A binder for this site on a helix-turn-helix domain protein from Cyanobacteriota faces a mixed chemical problem. It must accommodate a positively charged arginine, acidic side chains and exposed backbone groups, while covering nonpolar patches of proline, methionine and valine.

Target sequence: MGKAGKALKQVLETYSISQNKLAVTMGTGRPNVHRWVNEMTDPVADTLLEIRDALKKINPAAADEFIRLYLGDADHDE

Starting nanobody (VHH): EVQLLESGGGLVQPGGSLRLSCAASGRTFGIVAMAWFRQAPGKERELVSEINRRGKTVYADSVKGRFTISRDNSKNTLYLQMNSLKPEDTAVYYCNAEQRVGNREYDYWGQGTLVTVSS

Predicted starting complex, target first:
Amino acid sequence: MGKAGKALKQVLETYSISQNKLAVTMGTGRPNVHRWVNEMTDPVADTLLEIRDALKKINPAAADEFIRLYLGDADHDE
Amino acid sequence: EVQLLESGGGLVQPGGSLRLSCAASGRTFGIVAMAWFRQAPGKERELVSEINRRGKTVYADSVKGRFTISRDNSKNTLYLQMNSLKPEDTAVYYCNAEQRVGNREYDYWGQGTLVTVSS
Repeated sequence: MGKAGKALKQVLETYSISQNKLAVTMGTGRPNVHRWVNEMTDPVADTLLEIRDALKKINPAAADEFIRLYLGDADHDE
Repeated sequence: EVQLLESGGGLVQPGGSLRLSCAASGRTFGIVAMAWFRQAPGKERELVSEINRRGKTVYADSVKGRFTISRDNSKNTLYLQMNSLKPEDTAVYYCNAEQRVGNREYDYWGQGTLVTVSS
């Protein structure tokens, strides 16, 4: 289940943040960000914090929305 | 640390086939996805195909139906079968792997193997 990837994809689209911009800001490989967004792999828990922190540097509203979507209502099983 | 070594590149005529291999060595536990990227002269490196631990695959639109990604977990080896090759497939092909170790993700690149499609 790629809940973090779904939240990240929506935030990047809504706030017009490129995957490359996020990857550079985080200091991670662009392929890792692409895999998360496409639900090929999931970020680990510490990486979720790094995603939030990088989004905050780019646009604080995007960081808040990422957390809201990730920790928001569970639709079903995770 | 993971080392990736690509092989199988070469010169081939349009319509031909090649099979690329990427051997992973070192501390290879925790690899959760592997991928092929390519970079033509003067262009950005682009995703060609990817496979995760569950066997889910992704292909760039430009290679769908012509390329097949696969892996042999017993040999820690990734393959790309390239059929119906076109001049626009000419590029250096790179292997990439994502590894999960503890509470972090890492990725690794190989050095690349050149594929030239020319009459």

Residues are numbered sequentially along each chain, without an antibody numbering scheme. All structures and mutational effects here come from computation, and none from experiment.

## Round 1: positions 33, 98, 102 and 103

The nanobody receives valine in place of Ala33, tryptophan in place of Gly102, and glycine in place of both Glu98 and Asn103. Ala33 rests against target Arg35, while Glu98 forms a salt bridge with that arginine and a hydrogen bond to target Thr41. Gly102 grazes target Val44, and Asn103 hydrogen-bonds to target Asp46.

The variant is a far poorer predicted binder than the start, which remains the running best. No reliable binding pose emerges. Removing two polar contacts may contribute, but the four effects cannot be separated.

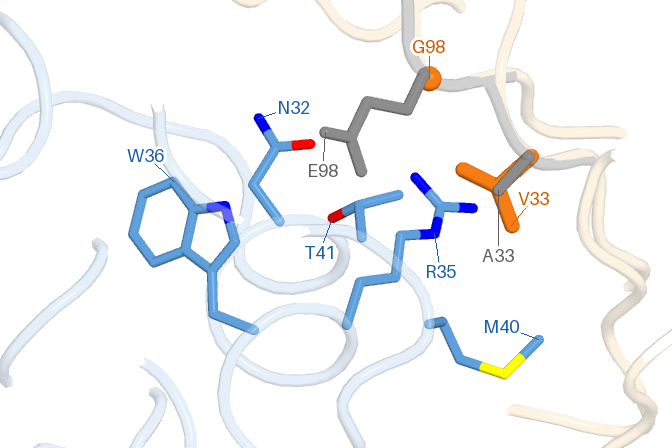
Glycine in place of Glu98 and valine in place of Ala33 near target Arg35 and Thr41, with old side chains gray, new ones orange and target residues blue. Here and below, any dashes link polar atoms that lie close in one sampled model; the text goes by what most predictions agree on, which may be fewer bonds.

## Round 2: position 33

Aspartate goes in place of Ala33, the CDR1 residue lying against target Arg35.

This gives a much poorer predicted binder, with no dependable pose. An acid beside an arginine looks attractive, but this spot may lack room, and binder Glu50 and Glu98 already pair with that charge.

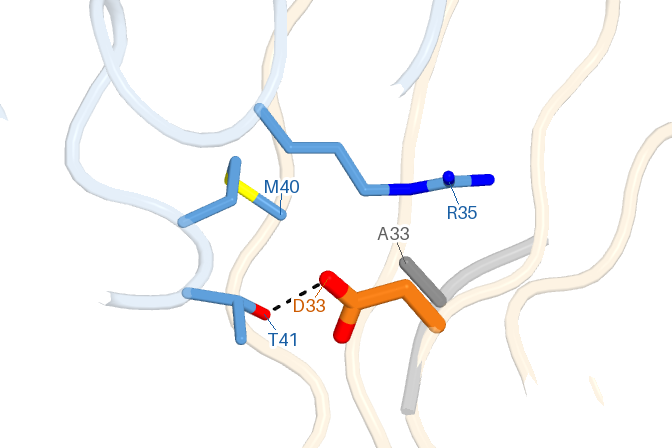
Aspartate in place of Ala33, near target Arg35, Met40 and Thr41.

## Round 3: position 103

CDR3 takes arginine in place of Asn103, which hydrogen-bonds to target Asp46.

The result is a poorer predicted binder that cannot be placed confidently on the target. Arginine could in principle pair with the aspartate, but may be too long for this geometry.

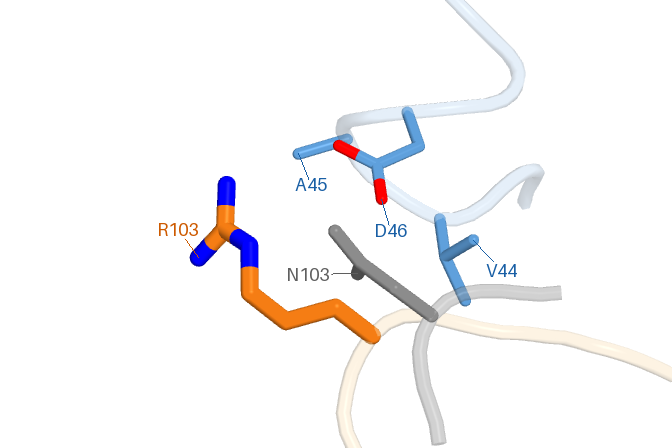
Arginine in place of Asn103, beside target Val44, Ala45 and Asp46.

## Round 4: position 104

The mutation is alanine in place of Arg104, the salt-bridge partner of target Glu50.

It makes a far poorer predicted binder whose pose is uncertain. Alanine cannot pair with an acid, so this charge pair probably helps anchor CDR3.

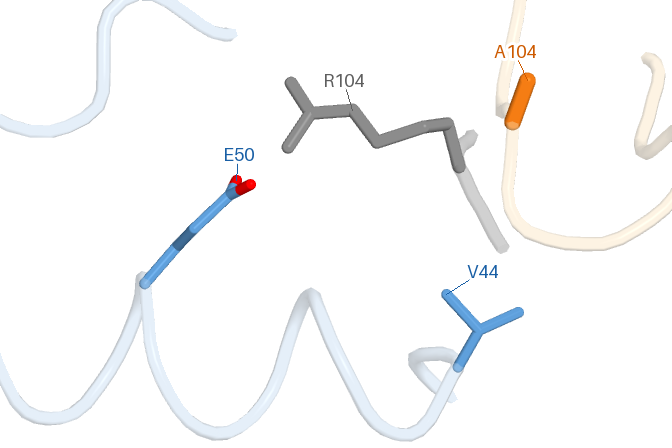
Alanine in place of Arg104, with target Val44 and Glu50.

## Round 5: positions 33, 98, 102 and 107

This round puts methionine in place of Ala33, glycine in place of Glu98, isoleucine in place of Gly102 and threonine in place of Asp107. Ala33 and Glu98 meet target Arg35, Gly102 skims target Val44, and Asp107 touches target Asn32.

Together they yield a much poorer predicted binder, without a trustworthy pose. As in round 1, position 33 grows and position 98 loses its side chain, though neither change is isolated.

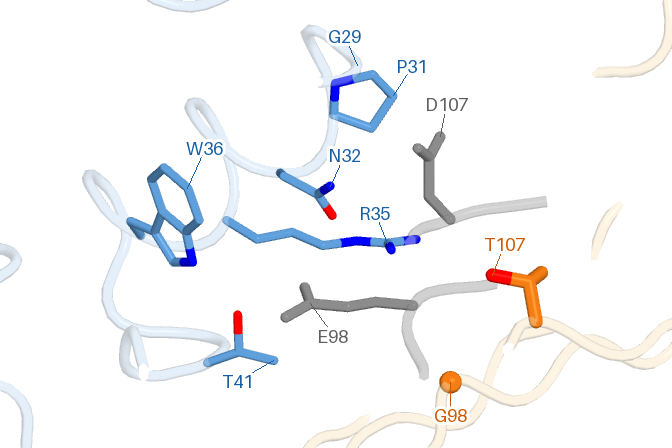
Glycine in place of Glu98 and threonine in place of Asp107, near target Asn32, Arg35 and Thr41.

## Round 6: position 50

Aspartate goes in place of the binder's Glu50, a CDR2 residue that salt-bridges target Arg35 and lies against target Met40.

The variant is a better predicted binder and becomes the running best. Asp50 keeps those contacts, and binder Lys56 gains a hydrogen bond to the backbone of target Asn38. The shorter acid may let CDR2 settle closer.

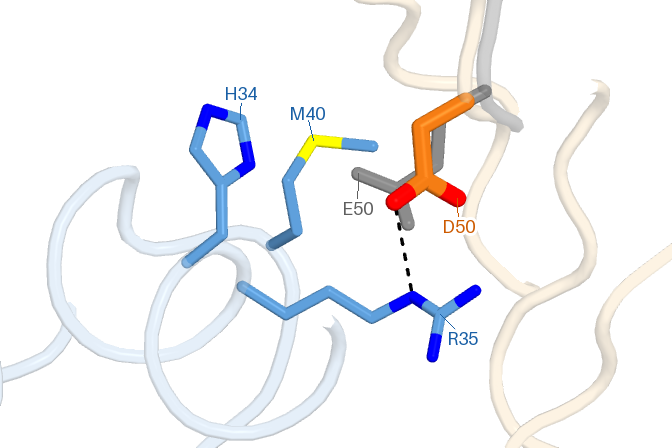
Aspartate in place of binder Glu50, with target His34, Arg35 and Met40.

## Round 7: position 34

The Asp50 design receives alanine in place of Met34, which only brushes target Arg35.

A poorer predicted binder results. Ala34 is just as marginal a contact, but binder Arg104 loses its salt bridge to target Glu50. The effect is probably indirect, perhaps through the nanobody's internal packing.

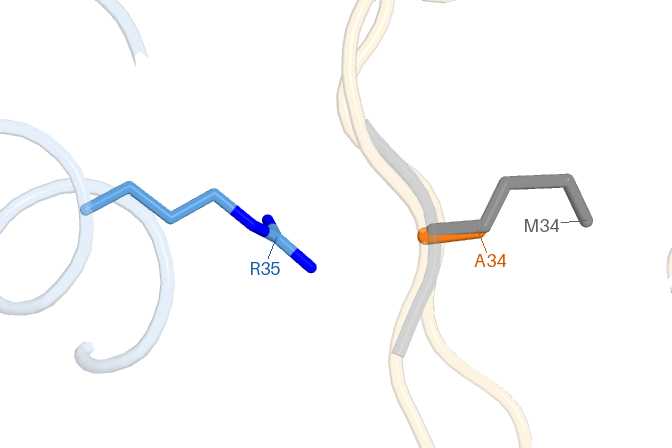
Alanine in place of Met34, near target Arg35.

## Round 8: positions 32, 50, 103 and 105

The binder gets serine in place of Val32, tyrosine in place of Asp50, phenylalanine in place of Asn103 and lysine in place of Glu105. On the target, the first three old residues meet Thr41, Arg35 and Asp46 respectively. Glu105 hydrogen-bonds to target Thr47 and the backbone of target Val44.

This is a far poorer predicted binder, with no convincing pose. Several polar pairings are probably disrupted together; lysine, for example, cannot accept hydrogen bonds as glutamate does.

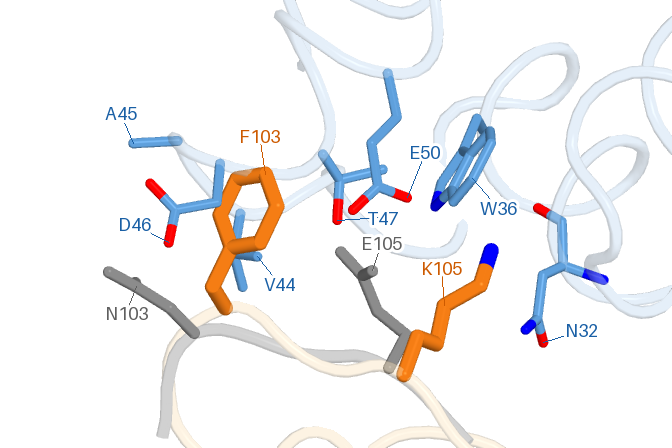
Lysine in place of Glu105 and phenylalanine in place of Asn103, laid onto the earlier design's pose near target Val44, Asp46 and Thr47.

## Round 9: positions 50, 58, 98 and 100

The mutations are glutamate in place of Asp50, leucine in place of Val58, glutamine in place of Glu98 and tyrosine in place of Arg100. Both old acids pair with target Arg35, Val58 touches target Met40, and Arg100 touches target Val44.

The combination is a poorer predicted binder. Leu58 adds contact with target Asn38 and Tyr100 hydrogen-bonds to the backbone of target Asp42. Binder Glu50 keeps its salt bridge, while Gln98 forms none. Undoing round 6 plausibly explains part of the decline.

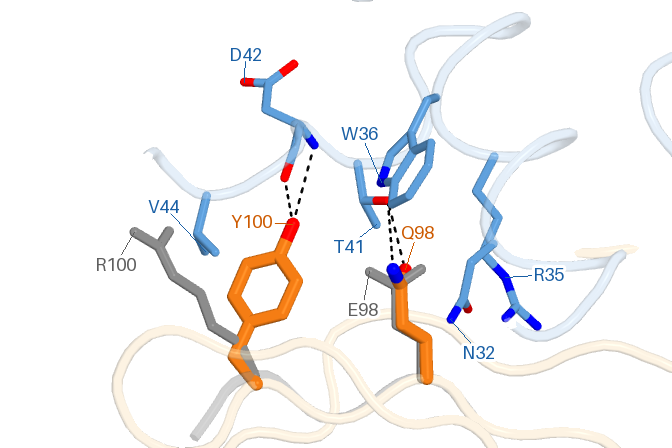
Glutamine in place of Glu98 and tyrosine in place of Arg100, near target Arg35, Asp42 and Val44.

## Round 10: position 33

Leucine goes in place of Ala33, whose methyl group meets target Arg35.

Compared with the running best, it is a much poorer predicted binder. Leu33 also reaches target Met40 and Thr41, but binder Val32 and Asp50 lose their packing against the target. The larger side chain seems to gain contacts by displacing its neighbours.

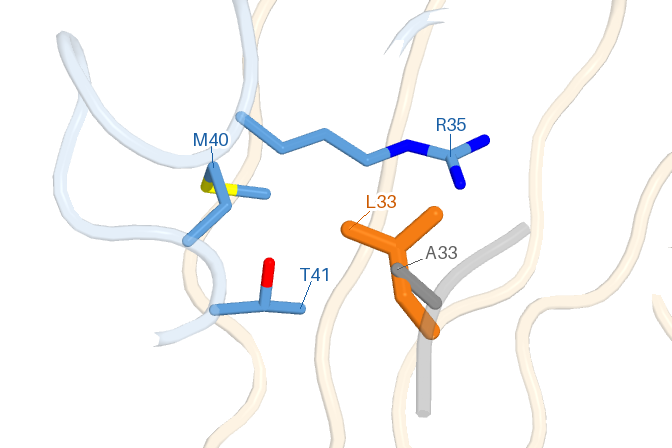
Leucine in place of Ala33, with target Arg35, Met40 and Thr41.

## Round 11: position 98

The binder takes aspartate in place of Glu98, which spans target Asn32, Arg35 and Thr41.

The outcome is a far poorer predicted binder. Asp98 holds only Arg35, and although binder Leu47 now meets target His34, CDR3 loses its links to target Asp46 and Glu50. Reach appears to matter more than charge here.

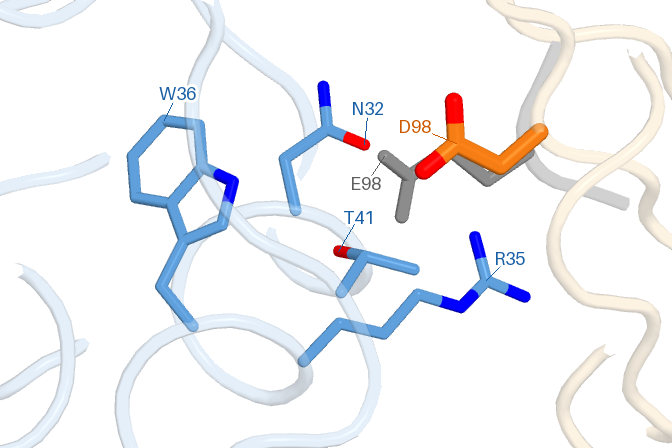
Aspartate in place of Glu98, near target Asn32, Arg35 and Thr41.

## Round 12: position 96

Aspartate goes in place of Asn96, which lies against target Pro31 and hydrogen-bonds to target Arg35.

This variant is a much poorer predicted binder. Asp96 salt-bridges Arg35 but leaves Pro31. Contacts appear at target His34 and Asn38, while binder Glu98 loses its hydrogen bond to target Thr41. The added charge may pull the interface out of register.

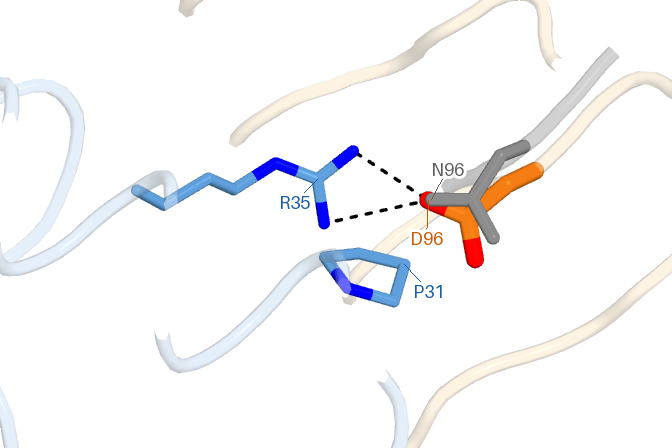
Aspartate in place of Asn96, with target Pro31 and Arg35.

## Round 13: position 32

CDR1 receives proline in place of Val32, which rests on target Thr41.

The result is a better predicted binder, so Pro32 joins Asp50 in the running best. It keeps the Thr41 contact, binder Asp107 gains one with target Pro31, and binder Glu98 loses its salt bridge. These contacts do not clearly explain the gain; proline may stiffen the loop in a useful shape.

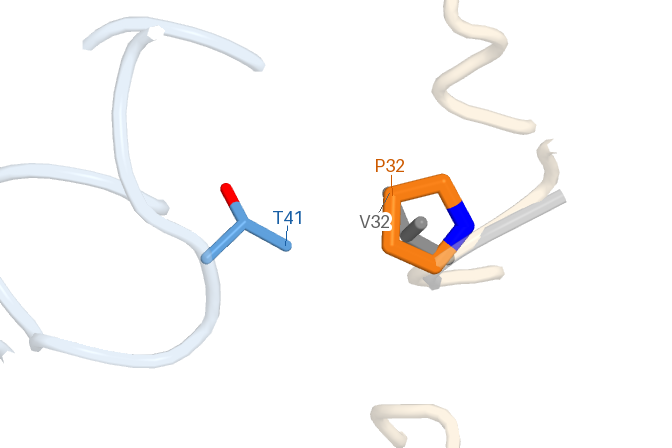
Proline in place of Val32, beside target Thr41.

## Round 14: positions 34, 58, 98 and 100

This round combines alanine in place of Met34, leucine in place of Val58, glutamine in place of Glu98 and tyrosine in place of Arg100. Met34 grazes target Arg35, Val58 touches target Met40, and Glu98 hydrogen-bonds to target Thr41. Arg100 covers target Val44 and now bonds to the backbone of target Asp42.

They make a better predicted binder, and all four are carried forward. Gln98 hydrogen-bonds to both Asn32 and Thr41 of the target, Leu58 reaches target Asn38, and binder Asn96 adds a backbone hydrogen bond to Arg35. Tyr100 keeps only Val44, and Ala34 stays peripheral.

All four appeared in poorer variants in round 7 or 9, so context seems to matter. Here Asp50 is retained, and with Pro32 present, position 98 has no salt bridge left to lose. No single mutation can take the credit.

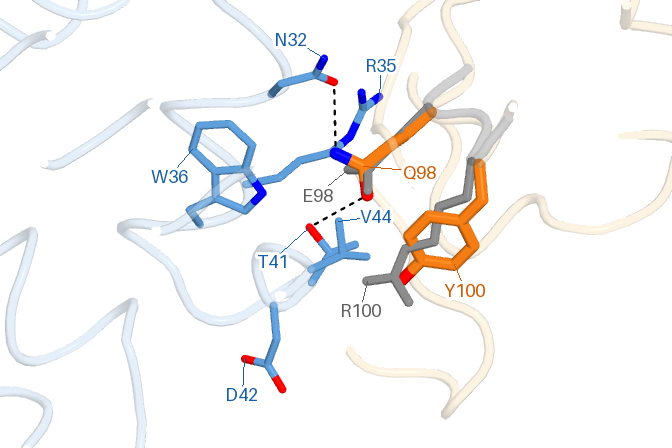
Glutamine in place of Glu98 and tyrosine in place of Arg100, with target Asn32, Thr41 and Val44.

## Round 15: position 51

Methionine goes in place of Ile51, which scarcely reaches target Met40.

The variant is about as good a predicted binder as the running best, which keeps Ile51. Met51 is equally peripheral, probably explaining the small effect.

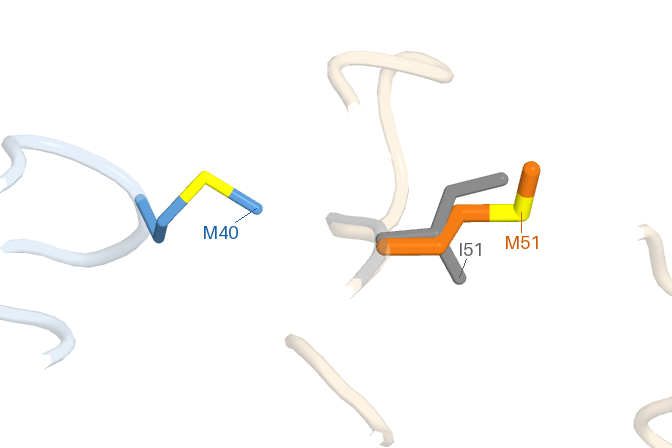
Methionine in place of Ile51, near target Met40.

## Round 16: positions 50, 105, 106 and 107

The binder takes asparagine in place of Asp50, aspartate in place of Glu105, lysine in place of Tyr106 and serine in place of Asp107. Asp50 pairs with target Arg35, and Glu105 bonds to target Val44 and Thr47. Asp107 touches target Asn32, which Tyr106 only brushes.

A far poorer predicted binder results, with no reliable pose. Neutralizing position 50 and shortening position 105 are plausible causes, though neither is tested alone.

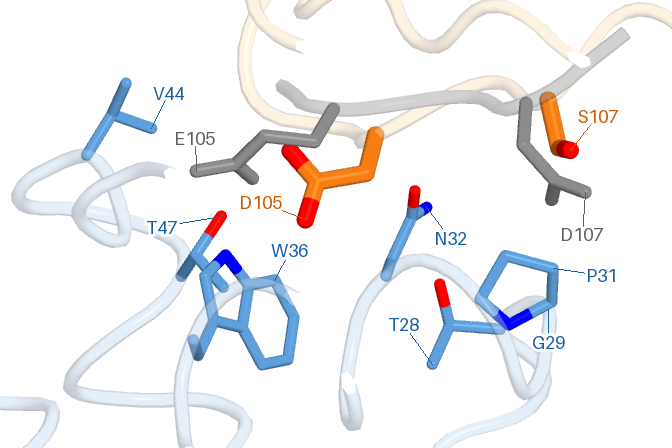
Aspartate in place of Glu105 and serine in place of Asp107, laid onto the earlier design's pose near target Asn32, Val44 and Thr47.

## What the predictions favor

The best design overall comes from round 14 and is a far better predicted binder than the start, with a confidently modelled interface. It carries Pro32, Ala34, Asp50, Leu58, Gln98 and Tyr100.

Final sequence: EVQLLESGGGLVQPGGSLRLSCAASGRTFGIPAAAWFRQAPGKERELVSDINRRGKTLYADSVKGRFTISRDNSKNTLYLQMNSLKPEDTAVYYCNAQQYVGNREYDYWGQGTLVTVSS

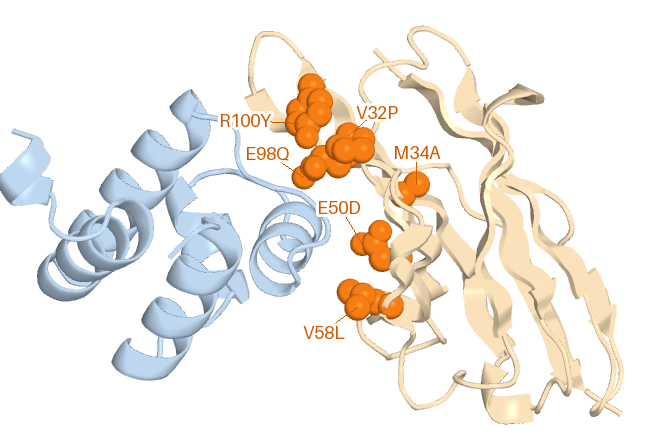
The final complex, with the target pale blue, the binder pale orange and side chains that differ from the start as orange spheres.

Around target Arg35 and Met40, the predictions favor a short acid at binder position 50, a small alanine at 33 and a neutral asparagine at 96. Beside target Thr41, they favor proline at 32 and a polar side chain of glutamine's length at 98. Ala34, Leu58, Gln98 and Tyr100 are supported only as a group.

The favored binder keeps Asn103 and Arg104 facing target Asp46 and Glu50, and Glu105 bonding to target Val44 and Thr47. Its Phe37 and Trp109 cover target Pro31, while its Asn52 and Lys56 hold target backbone groups, though these four are never varied.

The predictions argue against enlarging position 33, shortening 98, removing the charge at 104, or adding acids at 33 or 96 simply because an arginine is nearby.